The target is a bacterial protein with a 4Fe-4S ferredoxin-type domain, a small fold that typically holds iron-sulfur clusters through its cysteines. The site considered here spans short helices, a strand and the loops around them.

Target sequence: MAGKIIINTERCKGCGLCVVVCPKNTIVVSENSNSIGYFPAKANNNDCTGCGACAIICPEAIIEVLRDDSGNVEILIETREEGEQGVIKEKK

The binder is a 91-residue miniprotein with three helices, starting from this sequence: PSAKDLLKDAYLDFAKDLGDLVDYAKKNGLSKKEILREIRKIIDKHFDRIIKIIDKYKDKGLTAKDLIDAMKGAIKNITKNMMELIDLINN

In silico complex, binder last:
Amino acid sequence: MAGKIIINTERCKGCGLCVVVCPKNTIVVSENSNSIGYFPAKANNNDCTGCGACAIICPEAIIEVLRDDSGNVEILIETREEGEQGVIKEKK
Amino acid sequence: PSAKDLLKDAYLDFAKDLGDLVDYAKKNGLSKKEILREIRKIIDKHFDRIIKIIDKYKDKGLTAKDLIDAMKGAIKNITKNMMELIDLINN
Repeated sequence: MAGKIIINTERCKGCGLCVVVCPKNTIVVSENSNSIGYFPAKANNNDCTGCGACAIICPEAIIEVLRDDSGNVEILIETREEGEQGVIKEKK
Repeated sequence: PSAKDLLKDAYLDFAKDLGDLVDYAKKNGLSKKEILREIRKIIDKHFDRIIKIIDKYKDKGLTAKDLIDAMKGAIKNITKNMMELIDLINN
């Protein structure tokens, strides 16, 4: 089973907890800082199994894990509430 | 102490707290909900500690390499202890 990790790197403060918990080492610390001045985590996704440990551990809830049998883009649409500009434009 | 040393201590303490929870959960037969609650408390505690250190030093030469180096001593223990907690939750 293969997985994909999506990290909101612009909101990540770089605590490193997801990096240290990943059993497949698919998450690394970015060498480039984000717009709020932190070195965020980023996913390489080469060996991800979709175990979800990184999402569980993230205290900011900015990590989503997608799996082959669950690749649910609908969750992303709901988290973008109708106030999000892109979603609102599509519904007009 | 340096930013790297403070971060290193934080990651080591996180590993220890997870290990203590593994032992406590096994000894006392904690339920899934109890284990998850305790994990969140440990995560929140060390997140706050780590971010305070990062905030203090991010404009004073703290690099991605410093963060990686600080993690190295604790990685194996954190991964081990977290995987044991997940196994307890699933059984």

All structures and changes in binding described here come from computer predictions, with nothing measured at the bench. Each variant is made from the template, the best design so far. The first template is the starting design, which cannot be placed reliably on the target.

## Positions 58, 75 and 78

What happens with K to Q at position 58, in a binder loop, plus I to Y at position 75 and I to V at position 78, in helix 3? With the template unplaced, the old residues have no dependable contacts.

The variant ranks about the same, so the template stays. Y75 lies against target V19 and V20, V78 meets target V20 and V21, and Q58 grazes target G37 and Y38. These contacts bring no clear advantage.

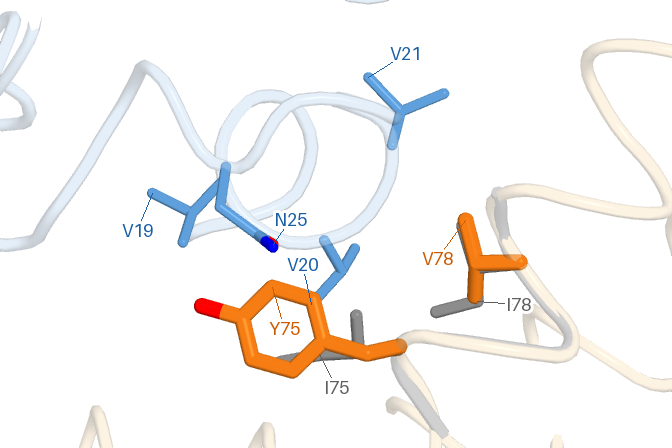
I to Y at position 75 and I to V at position 78, with the old binder overlaid on the new pose, old side chains gray, new ones orange and target V19, V20, V21 and N25 blue. The close-ups each come from a single predicted structure, whose polar contacts are dashed; the text follows the consensus of the predictions, so the two can differ.

## Positions 47, 54 and 58

How does the design respond to F to L at position 47 and I to V at position 54, both in helix 2, with K to H at position 58?

It ranks lower and still has no reliable placement. Both helix replacements remove hydrophobic bulk, but there are no contacts to explain the drop.

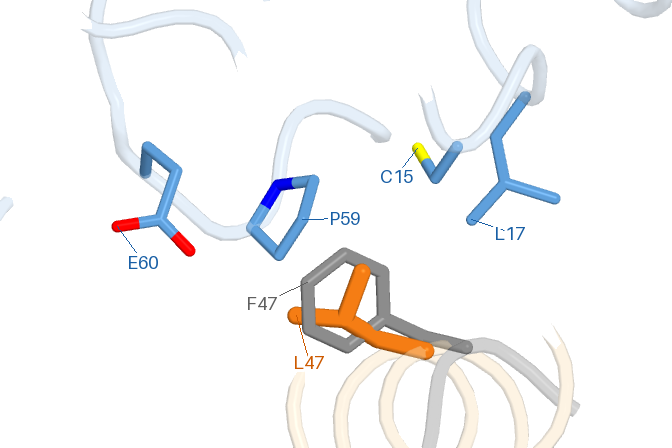
F to L at position 47, with target C15, L17, P59 and E60.

## Position 55

Does D to Y at position 55, trading a negative charge on helix 2 for an aromatic ring, make a difference?

The ranking hardly moves. Y55 only brushes target Y38, probably too lightly to matter.

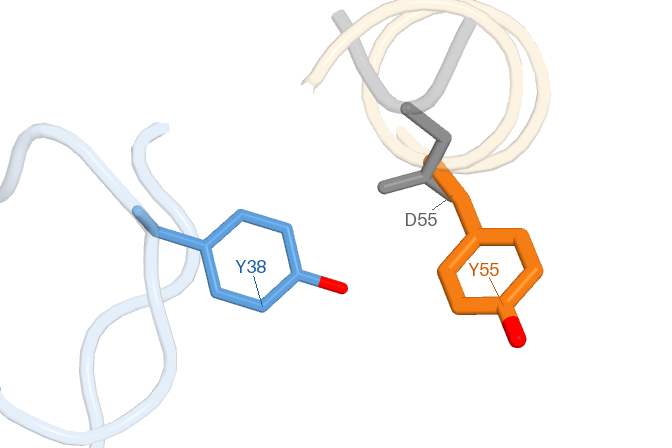
D to Y at position 55, with target Y38.

## Methionine at position 43

What about I to M at position 43, which gives helix 2 a more flexible hydrophobic side chain?

The modelled interaction is essentially unchanged, and the binder's position on the target remains uncertain.

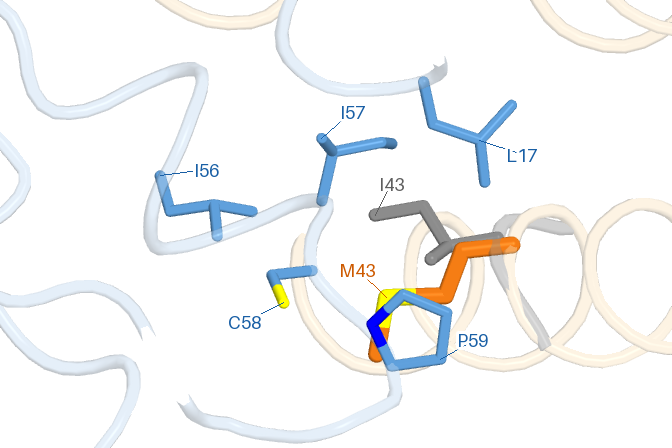
I to M at position 43, with the old binder overlaid on the new pose near target L17, I56, I57 and P59.

## Positions 11, 50 and 51

What comes of Y to Q at position 11, in helix 1, together with I to R at position 50 and I to K at position 51, in helix 2?

This variant ranks lower. Putting charges on two neighbouring hydrophobic positions may be costly, but without a trustworthy pose the cause stays open.

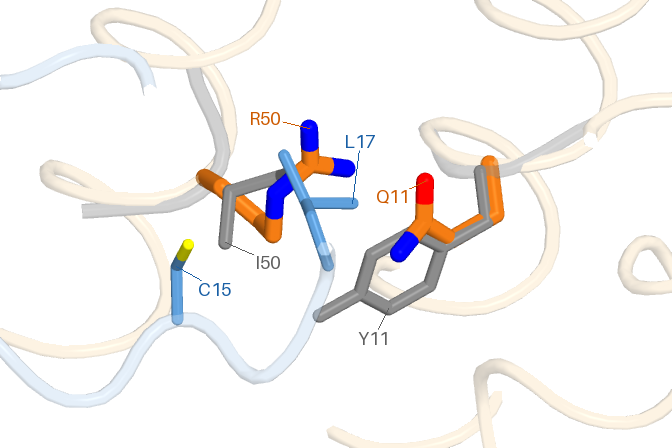
Y to Q at position 11 and I to R at position 50, with the old binder overlaid on the new pose near target C15 and L17.

## Position 58

Does K to R at position 58, which keeps the loop's positive charge, shift anything?

It ranks about level with the template, again without a settled pose.

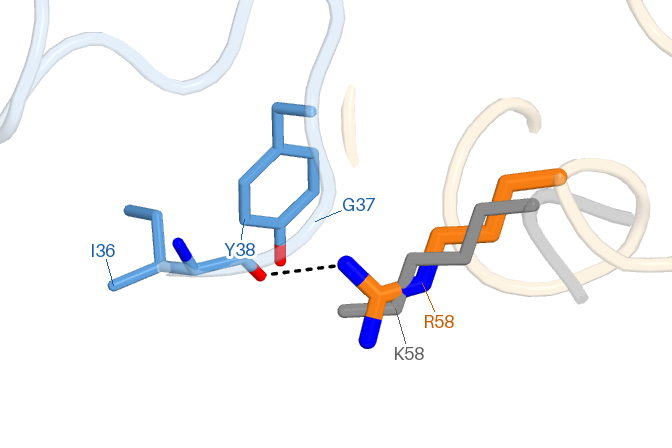
K to R at position 58, with target I36, G37 and Y38.

## Arginine at position 43

How does I to R at position 43 fare, swapping a branched hydrophobic side chain for a long, charged one?

The modelled interaction gets far stronger, and this variant becomes the template. The binder now has a defined pose, with R43 resting against target I57 and P59 and hydrogen bonding to the backbone of target I56. Arginine probably suits this spot because it combines a nonpolar stem with a polar tip, which isoleucine and methionine both lack.

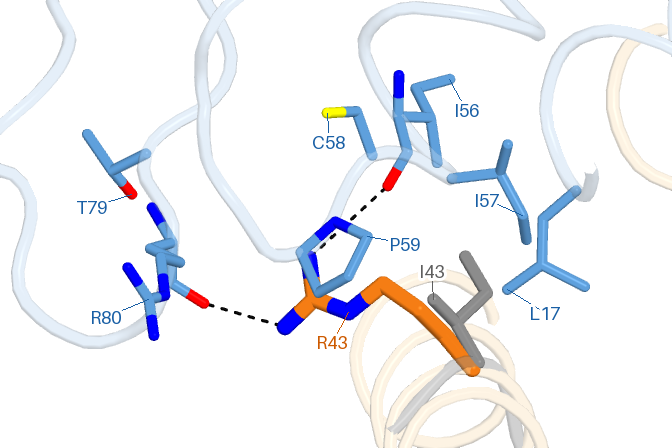
I to R at position 43, with the old binder overlaid on the new pose near target I56, I57, P59 and R80.

## Positions 51, 78 and 79

What follows from I to T at position 51, I to A at position 78 and T to A at position 79? In the template, I51 touches target K13 and C15, and I78 covers target V20 and V21. Binder T79 meets target P23 and hydrogen bonds to the backbone of target V20.

The ranking holds roughly steady, and the template is kept. T51 only skims its partners, and A78 retains just target V20. A79 touches target V21 and P23 and bonds to V20 backbone to backbone, which needs no hydroxyl.

Elsewhere, binder Y11 gains target C15 and G16, and binder I86 gains target I56, perhaps offsetting the losses. R43 loses its hydrogen bond, suggesting that its value goes beyond that bond.

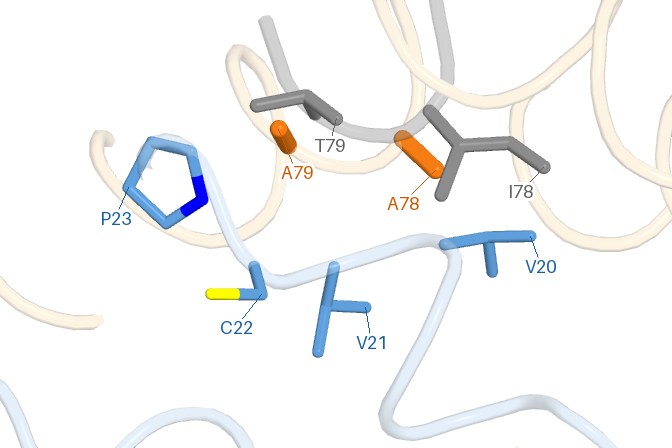
I to A at position 78 and T to A at position 79, with target V20, V21, C22 and P23.

## Positions 44, 54 and 64

What is the effect of D to A at position 44, I to V at position 54 and A to G at position 64? D44 grazes target P59, I54 leans on target Y38, and A64, in helix 3, sits against target E31 and F39.

The modelled interaction gets weaker. A44 has no lasting contact, V54 keeps target Y38, and G64 only brushes target V29, S30 and F39. Binder L67 loses target F39 and binder M71 loses target V29, although helix 2 gains contacts at target I56 and C58. Glycine may loosen this end of helix 3, but its effect is not isolated.

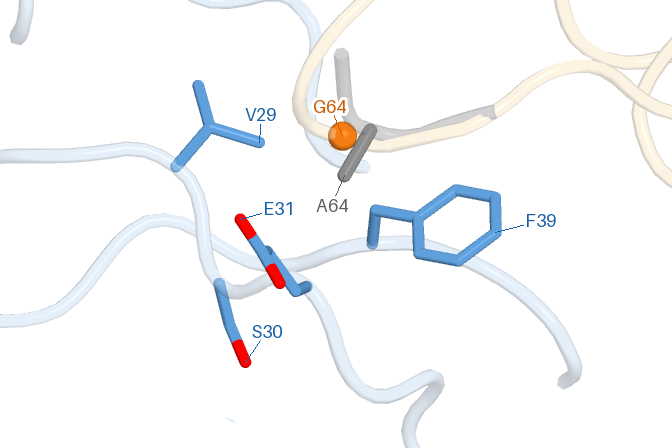
A to G at position 64, with target V29, S30, E31 and F39.

## Position 86

What does I to D at position 86 do? I86, near the end of helix 3, rests on target A53.

The design ranks lower. D86 makes no stable contact, and binder M82 loses target I56 and I57. A carboxylate is expensive to remove from water, so it likely fits poorly beside this hydrophobic patch.

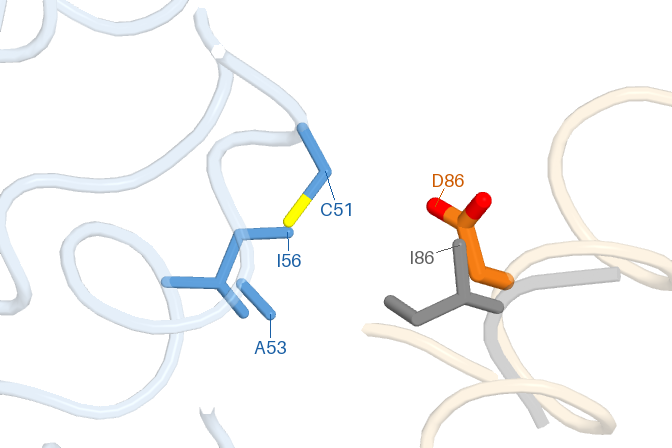
I to D at position 86, with target C51, A53 and I56.

## Position 75

And I to K at position 75? This isoleucine, in the middle of helix 3, lies against target V20.

The variant ranks higher and becomes the template, carrying R43 and K75. The lysine keeps the contact with target V20 and adds hydrogen bonds to target N25 and the backbone of target C22. Its carbon chain appears to do the isoleucine's job while its amine reaches polar partners.

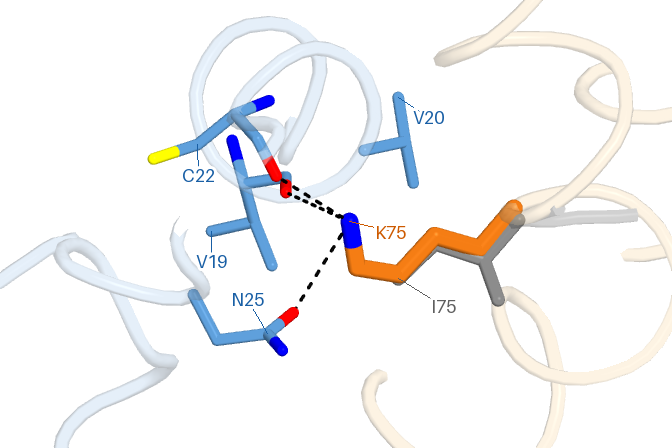
I to K at position 75, with target V19, V20, C22 and N25.

## Position 47

How does F to L at position 47 do on its own? F47 touches target C15, P59 and E60.

The modelled interaction gets weaker. L47 keeps target C15 and P59 but loses E60, and binder F14 loses target V21. Those losses may explain the drop, without proving that the position requires a ring.

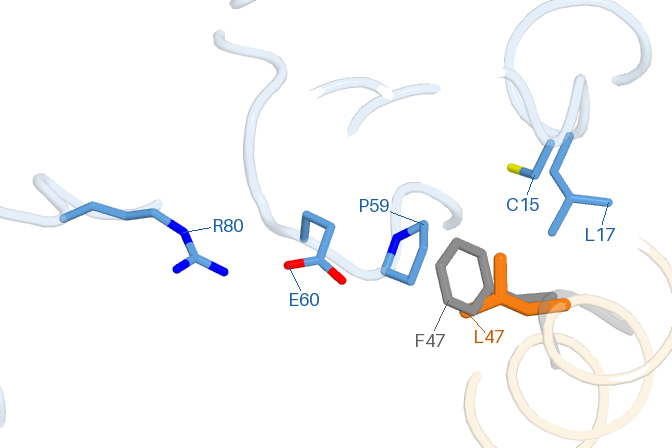
F to L at position 47, with target C15, L17, P59, E60 and R80.

## Positions 37, 51 and 79

What happens with R to K at position 37, I to Y at position 51 and T to S at position 79? R37, in helix 2, has no regular partner, while I51 meets target K13 and C15. Binder T79 touches target V21 and P23 and bonds to the backbone of target V20.

There is little change in rank, so the template stays. Y51 keeps target K13 and trades C15 for packing and a hydrogen bond with target Y38, which binder K58 now also touches. S79 keeps its packing but loses the hydrogen bond, and binder F47 loses target E60. Gains and losses may cancel.

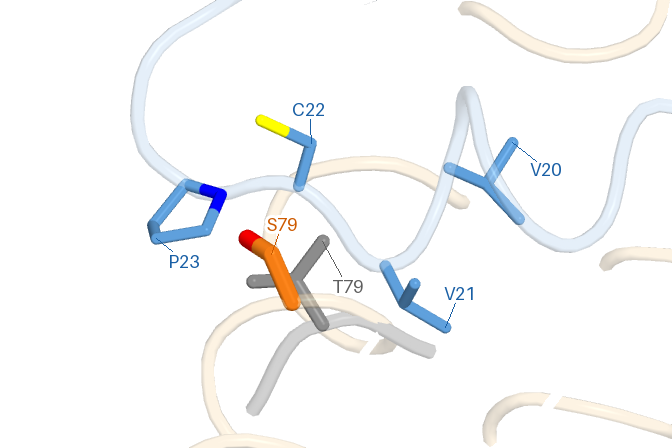
T to S at position 79, with target V20, V21, C22 and P23.

## Lysine at position 37

Does R to K at position 37 matter by itself, given that the arginine has no persistent target contact?

The two designs rank about equally. K37 keeps the charge and likewise finds no lasting partner.

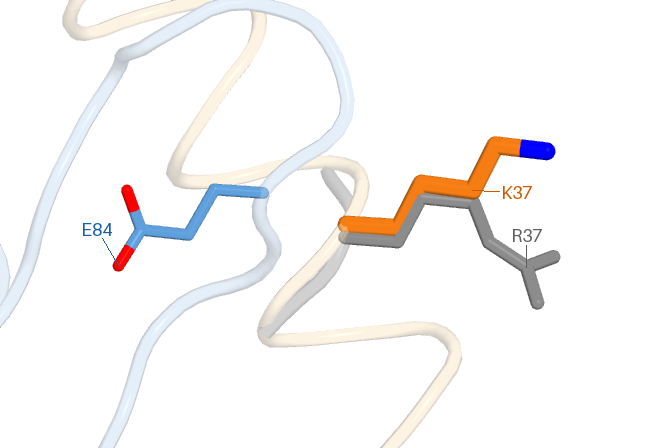
R to K at position 37, with target E84.

## Position 36

What about L to Q at position 36, where the helix 2 leucine leans on target I56?

The modelled interaction stays much the same, and the template keeps L36. Q36 gives up the contact, which suggests that it contributes little.

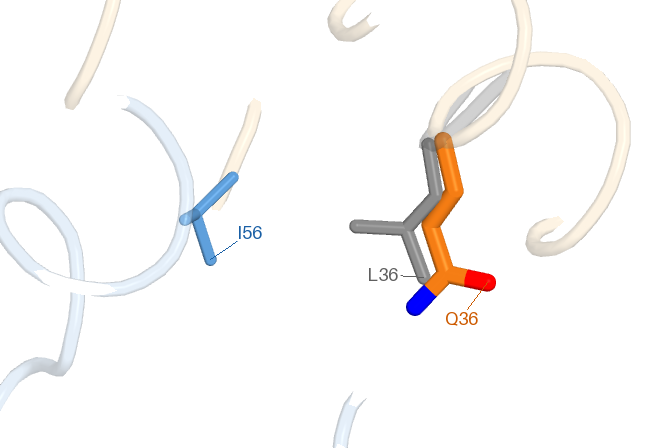
L to Q at position 36, with target I56.

## Methionine at position 37

What if the unengaged arginine loses its charge, through R to M at position 37?

The ranking is about even. M37 also stays largely clear of the target, so this position seems to lie outside the interface.

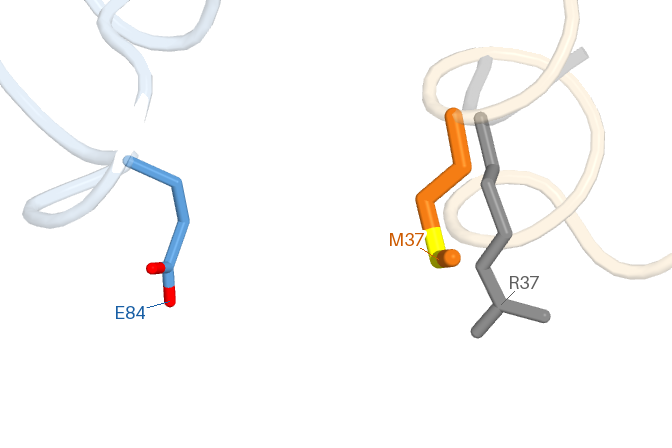
R to M at position 37, with target E84.

## Positions 47, 67 and 68

How does the design take F to A at position 47, with L to Q at position 67 and I to Q at position 68, both in helix 3? F47 touches target C15, P59 and E60, L67 meets target F39, and I68 rests on target V29.

It ranks higher and becomes the template. Q67 hydrogen bonds to the backbone of target G14, and Q68 bonds to the backbone of target V29 while still lying against it. A47 retains target C15 and P59. Binder D55 gains target Y38, binder M83 loses target C51, and R43 comes close to the like charge of target R80.

Glutamine amides suit exposed backbone, and since leucine at position 47 ranks lower, the new bonds may be outweighing a cost of removing the ring. No variant separates the three replacements.

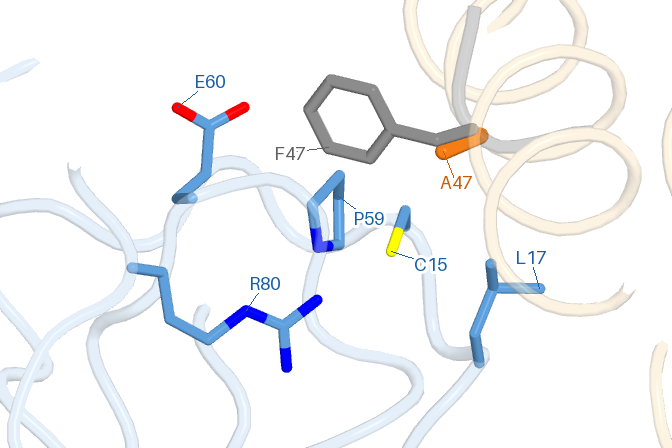
F to A at position 47, with target C15, L17, P59, E60 and R80.

## What this target wants

The best design overall ranks far higher than the start and has a confidently predicted interface. It carries R43, A47, Q67, Q68 and K75.

Final sequence: PSAKDLLKDAYLDFAKDLGDLVDYAKKNGLSKKEILREIRKIRDKHADRIIKIIDKYKDKGLTAKDQQDAMKGAKKNITKNMMELIDLINN

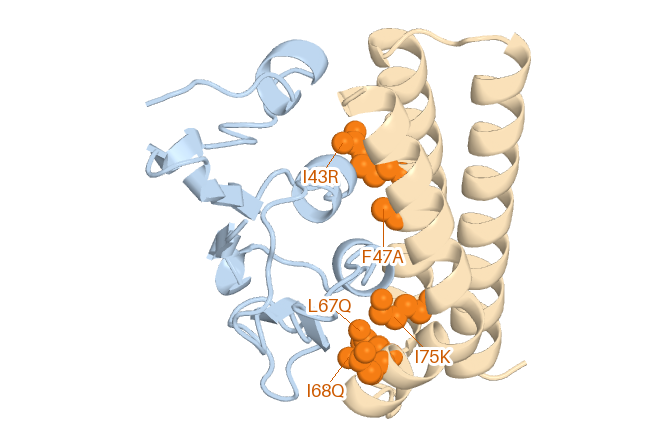
The final complex, with the target pale blue, the binder pale orange and side chains that differ from the start as orange spheres.

The predictions favor a hydrophobic centre, with binder F14, M71, I78 and M82 covering target L17, V19, V20, V21, I56 and I57, and binder I86 on target A53. Along helix 2, A47, I50 and I51 gather around target C15, while I54 and D55 meet target Y38.

Around that centre, they favor long side chains with polar tips. The clearest cases are arginine at position 43, beside target I57 and P59, and lysine at position 75, reaching target C22 and N25. Glutamines at positions 67 and 68 follow the pattern, though they are supported only in combination with A47.

Positions 36 and 37 tolerate the replacements tried, as do positions 51, 78 and 79 within combined variants. The predictions argue against aspartate at position 86 and leucine in place of phenylalanine at position 47. Less certainly, because each comes with other replacements, they also disfavor glycine at position 64 and positive charges at positions 50 and 51.